# Fitting a nanobody to a DUF2917 protein

This site on a DUF2917 domain-containing protein from unclassified Caldilineaceae sets positively charged side chains beside hydrophobic ones, mostly on strands. A binder has to cover the greasy surface without leaving nearby charges unpaired.

Target: MGQEVAIDEKVRVAVRALPAGKIAPRSFVWQGSTHFVIALGRQWVEEVDGVGWRCFLVQTQGQNSFELRWEPVEDEWVLHRGWLVNLV

Starting nanobody: EVQLLESGGGEVQPGGSLRLSCAASGFTSDNYDMHWYRQAPGKQREWVSTILDDGRTLYAESVKGRFTISRDNAKNTLYLQMSSLRAEDTAVYYCARYDWENMEEPVWGQGTLVTVKP

All structures and outcomes here are computed predictions, not measurements. Numbering is sequential along each chain, and residues are the binder's unless marked as the target's.

Initially, Asp33 in CDR1 pairs with target Arg16. In CDR2, Asp53 pairs with target Arg16 and Arg26, and Asp54 with the latter. Trp100 in CDR3 lies across target Arg16, Ala24 and Val37 through Leu40.

## CDR2 and CDR3 along the strands

How does a variant with phenylalanine in place of Leu52 and Tyr98, and aspartate in place of Glu101, compare with the start in affinity?

Prediction: It outperforms the start and becomes the current lead. Phe52 rests against target Phe36, which leucine only grazed. Phe98 keeps target Ala39 but loses tyrosine's hydrogen bond to the target Leu40 backbone, and Asp101 leaves target Pro19. Aromatic packing may outweigh these losses, though no edit is isolated.

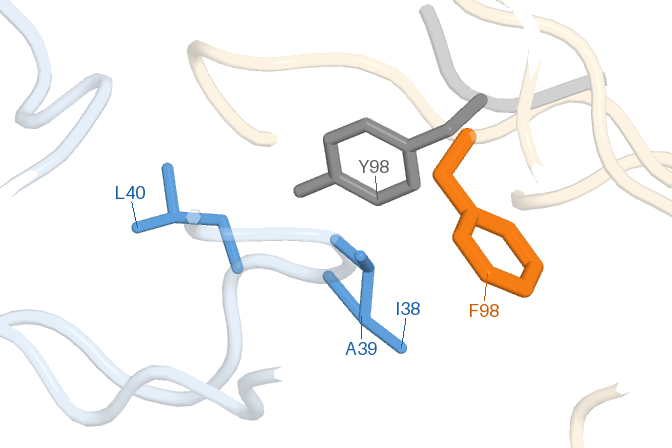
Phenylalanine (orange) in place of Tyr98 (gray), with target Ile38, Ala39 and Leu40 (blue). Each close-up shows one of several predicted models, with close polar atoms joined by dashes; the text follows the consensus of the predictions, so the two can differ.

What do arginine in place of Thr50, isoleucine in place of Asp53, leucine in place of Asp101 and threonine in place of Asn102 do to the complex?

Prediction: They weaken it greatly, leaving no reliable pose. Isoleucine cannot keep Asp53's salt bridges, and Arg50 may be repelled by the target's arginines.

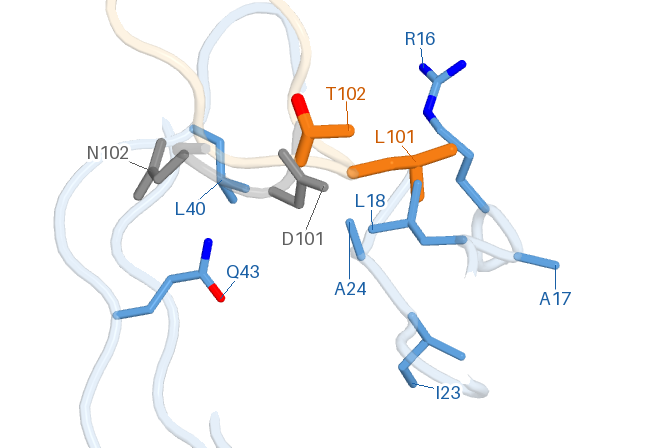
Leu101 and Thr102 overlaid on the earlier pose, near target Leu18 and Gln43.

Do glutamine in place of Asp33 and Asp53, and phenylalanine in place of Arg56, make binding less effective?

Prediction: Yes, far less. The binder's placement is uncertain, but neutralizing both partners of target Arg16 is a likely cause.

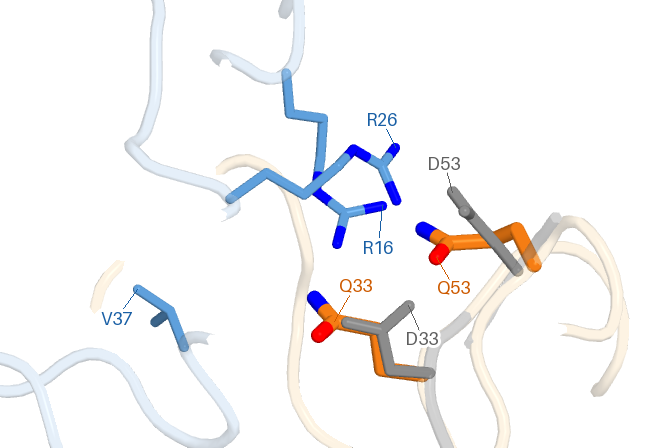
Gln33 and Gln53 overlaid on the earlier pose, near target Arg16 and Arg26.

How does affinity fare with glutamate in place of Leu58, leucine in place of Trp100, glutamine in place of Asn102 and threonine in place of Met103?

Prediction: It falls far short, with no dependable pose. Charge where Leu58 met target Phe36 and Gln61, plus a smaller residue at 100, probably erodes hydrophobic packing.

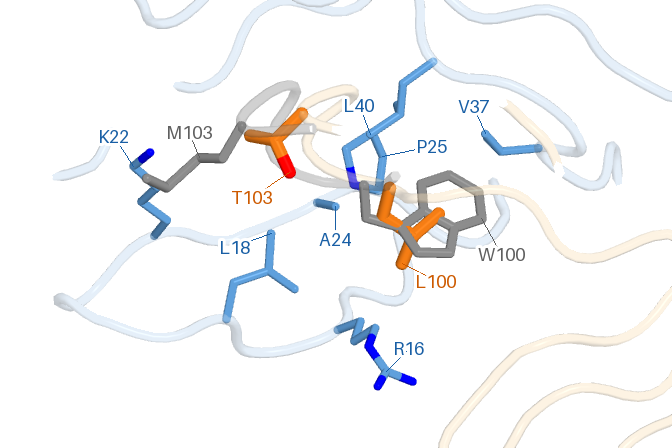
Leu100 and Thr103, with target Arg16, Val37 and Leu40.

What happens to the complex with valine in place of Thr50, glutamate in place of Asp53, lysine in place of Phe98 and phenylalanine in place of Asn102?

Prediction: It weakens sharply, and its geometry is unresolved. Lysine may suit target Ala39 poorly, and the longer glutamate may misalign the salt bridges.

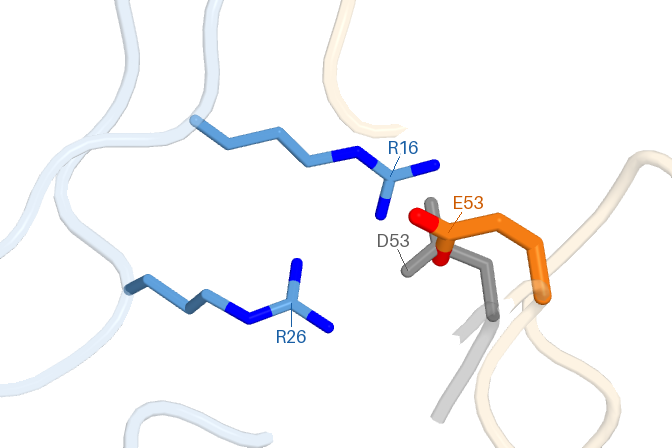
Glutamate in place of Asp53, with target Arg16 and Arg26.

Does binding suffer with glutamine in place of Phe52, glutamate in place of Asp101, proline in place of Asn102 and leucine in place of Met103?

Prediction: Yes, greatly. Glu101 gains a salt bridge to target Lys22 and Pro102 meets target Gln43, but polar Gln52 leaves target Phe36, possibly the greater cost.

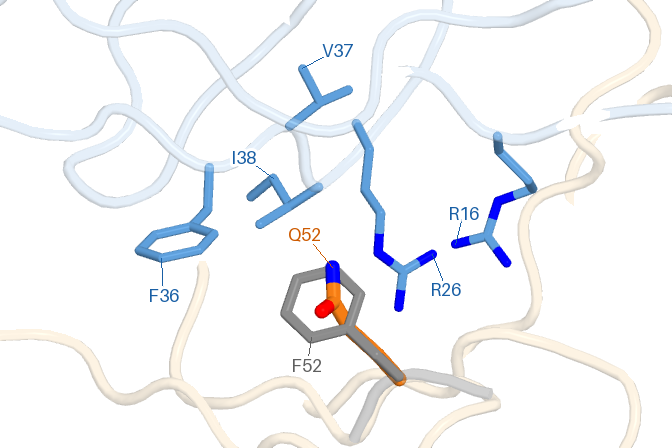
Glutamine in place of Phe52, with target Arg26, Phe36 and Val37.

## CDR3 and the surface around target Leu40

How does a variant with phenylalanine in place of Trp100 and proline in place of Met103 compare in affinity?

Prediction: It does better and becomes the current lead. Phe100 keeps target Arg16, Val37 and Leu40 and adds target Leu18 and Ala24. Pro103 brushes the target where methionine had no lasting contact. Asp101 now pairs with target Lys22, perhaps because proline shapes the loop.

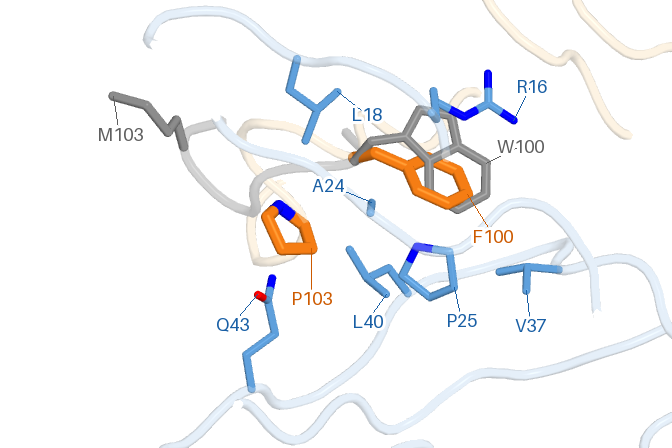
Phe100 and Pro103, with target Leu18, Ala24 and Leu40.

What do asparagine in place of Asp33, leucine in place of Phe52 and Pro103, and tryptophan in place of Phe100 do to the complex?

Prediction: They weaken it greatly. Asn33 trades the salt bridge with target Arg16 for hydrogen bonds to the backbone of target Val37 and Ile38, and Asp101 loses target Lys22. The missing charge pairs plausibly dominate.

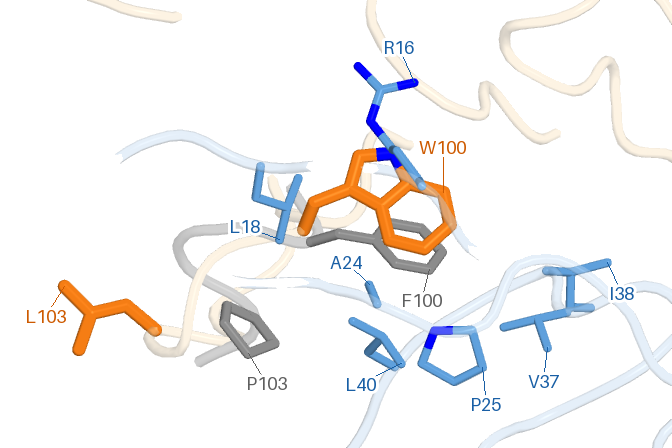
Trp100 and Leu103, with target Arg16, Ala24 and Leu40.

Does leucine in place of just Phe52 and Pro103 make binding less effective?

Prediction: Yes, far less. Leu52 only skims target Phe36. Leu103 brushes the same residues as proline, yet Asp101 again loses target Lys22, suggesting an effect through loop shape.

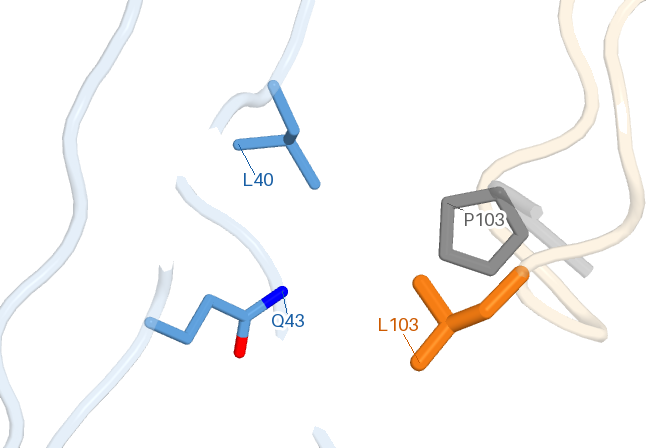
Leucine in place of Pro103 near target Leu40 and Gln43, with the old binder overlaid on the new pose.

How does affinity fare with glutamine in place of Met34, leucine in place of Arg56 and phenylalanine in place of Pro103?

Prediction: It falls short. Position 34 in CDR1 stays out of contact, and Leu56 retains target Phe36. Phe103 settles against target Leu40 and Gln43, but this apparently cannot repay the lost salt bridges from Asp53 to target Arg26 and Asp101 to target Lys22.

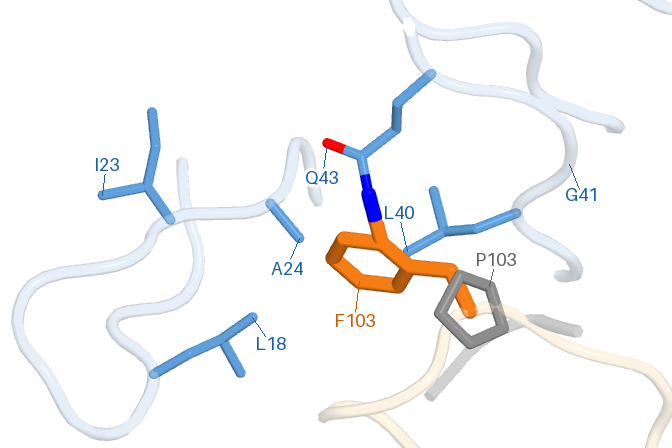
Phenylalanine in place of Pro103, with target Leu40 and Gln43.

What happens to the complex with aspartate in place of Asn31, tryptophan in place of Phe100, glutamate in place of Asp101 and leucine in place of Pro103?

Prediction: It weakens sharply. Despite closer packing at 103, position 100 loses target Leu18 and Ala24, and 101 loses target Lys22. Glutamate reached that lysine earlier, so the surrounding loop probably matters.

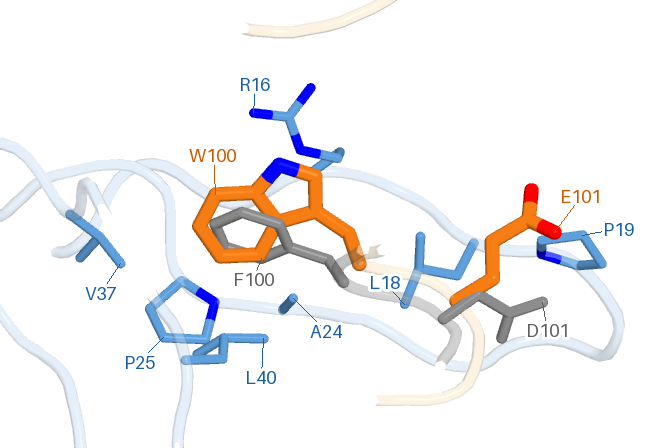
Trp100 and Glu101, with target Arg16, Pro19 and Leu40.

Does binding suffer with tyrosine in place of Phe98, tryptophan in place of Phe100 and threonine in place of Asn102?

Prediction: Yes. Tyr98 regains its hydrogen bond to the target Leu40 backbone, and Trp100 exchanges target Ala24 for Ile38 and Ala39. These contacts do not explain the decline.

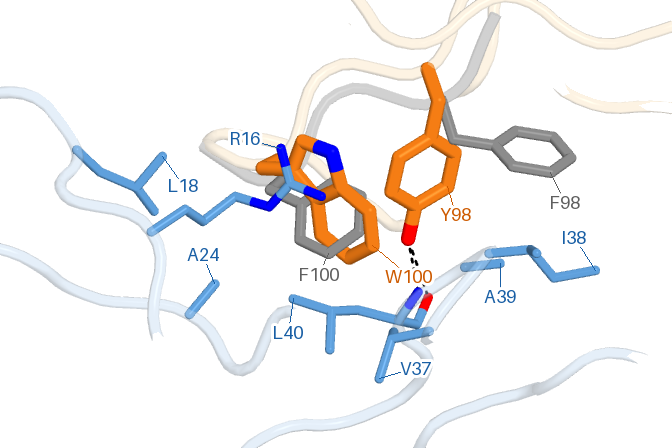
Trp100 and Tyr98, with target Ile38, Ala39 and Leu40.

## The flanks at target Phe36 and Lys22

How does a variant with glutamate in place of Arg56 and phenylalanine in place of Asp101 compare in affinity?

Prediction: It falls far short of the current lead. Glu56 still lies against target Phe36. Phe101 keeps target Pro19 but cannot pair with target Lys22, a likely cost.

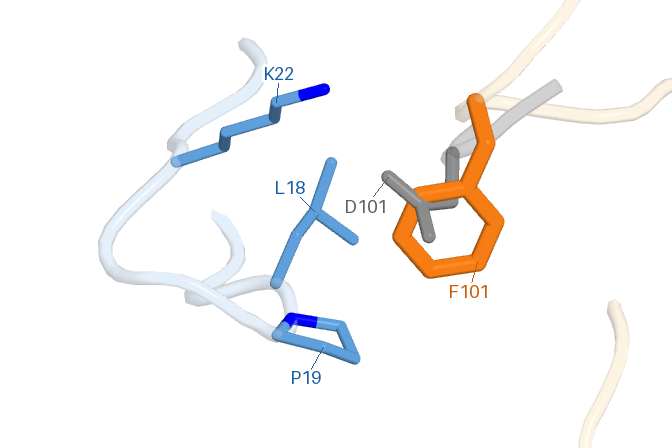
Phenylalanine in place of Asp101, with target Pro19 and Lys22.

What do glutamate in place of Arg56 and Asp101, tryptophan in place of Phe100 and phenylalanine in place of Pro103 do to the complex?

Prediction: They weaken it greatly. Position 100 loses target Ala24 and Val37, and the bridge to target Lys22 disappears. Extra packing at 103 again seems a poor exchange.

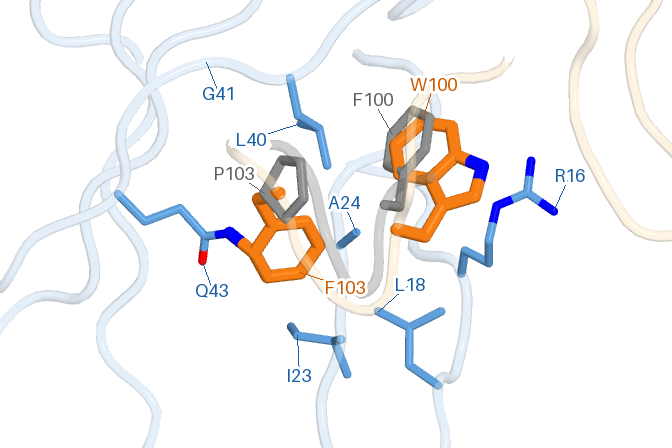
Trp100 and Phe103, with target Leu18, Leu40 and Gln43.

Do aspartate in place of Asn31 and Asn102, and isoleucine in place of Thr57, make binding less effective?

Prediction: No, it is about equally effective, and the current lead stays. None of these loop positions holds a lasting target contact before or after.

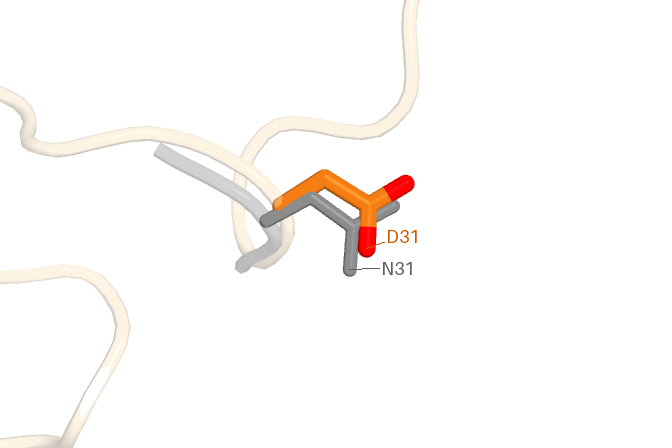
Aspartate in place of Asn31, with no target residue close enough to draw.

How does affinity fare with glutamine in place of Asp33, glycine in place of Asp53, methionine in place of Arg56 and asparagine in place of Leu58?

Prediction: It drops far below the current lead's, with no trustworthy pose. The edits remove both acids facing target Arg16 and a hydrophobic partner of target Phe36, probably compounding the damage.

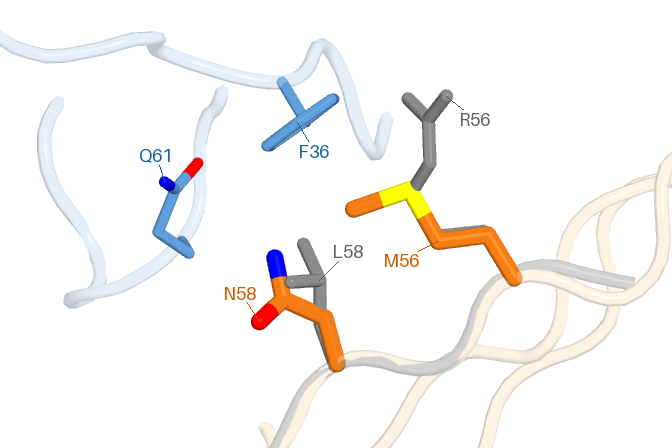
Asn58 and Met56 overlaid on the earlier pose, near target Phe36 and Gln61.

What happens to the complex with isoleucine in place of Thr57, tryptophan in place of Phe100, aspartate in place of Glu104 and asparagine in place of Pro106?

Prediction: It strengthens, and this variant becomes the current lead. Trp100 keeps only target Arg16 and Leu18, and the other edited residues make no lasting contact. However, Thr50 and Phe52 gain target Ile38, while Asp101 leaves target Pro19 and adds a backbone hydrogen bond to target Gln43. The CDR3 edits at 104 and 106 may reseat the loop, but neither is tested alone.

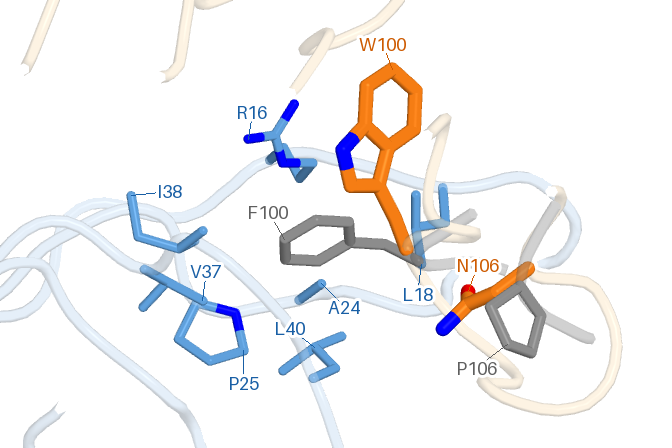
Trp100 and Asn106, with target Arg16, Leu18 and Ile38.

Does binding suffer with tyrosine in place of Leu58 and serine in place of Asp101?

Prediction: Yes, greatly, and no convincing pose emerges. Serine lacks the charge to pair with target Lys22, and tyrosine may crowd target Phe36 and Gln61.

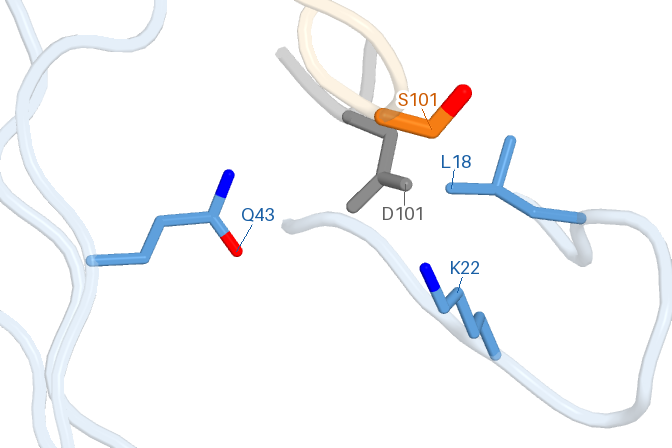
Ser101 overlaid on the earlier pose, near target Lys22 and Gln43.

## The whole interface

The best design carries Phe52, Ile57, Phe98, Asp101, Pro103, Asp104 and Asn106, with Trp100 restored. It is predicted to bind far better than the start, with moderate confidence in its interface.

Final nanobody: EVQLLESGGGEVQPGGSLRLSCAASGFTSDNYDMHWYRQAPGKQREWVSTIFDDGRILYAESVKGRFTISRDNAKNTLYLQMSSLRAEDTAVYYCARFDWDNPDENVWGQGTLVTVKP

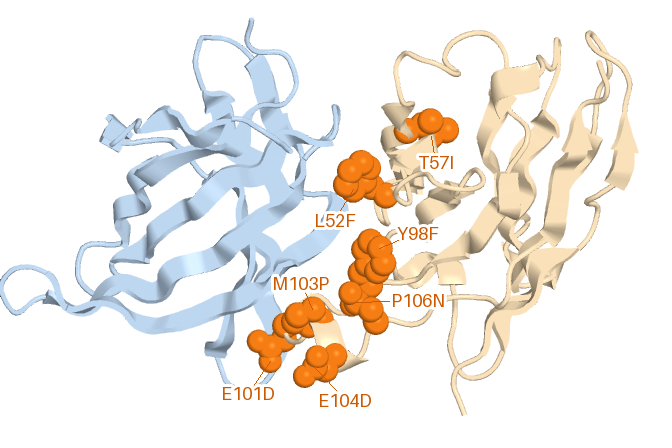
The final complex, with the target pale blue, the binder pale orange and changed side chains as orange spheres.

The predictions favor acids facing the target's positive charges: Asp33, Asp53 and Asp54 for target Arg16 and Arg26, and Asp101 for target Lys22. They also favor hydrophobic cover, with Phe52 and Leu58 on target Phe36, framework Trp47 on target Ile38, Phe98 on target Ala39 and an aromatic ring at 100 against target Arg16 and Leu18. The better ring at 100 seems to depend on the surrounding loop, where proline is favored at 103.

Because the edits come in groups, these preferences are inferences. They argue against neutralizing the acids, making 52 or 58 polar, or gaining packing at 103 at the expense of a salt bridge.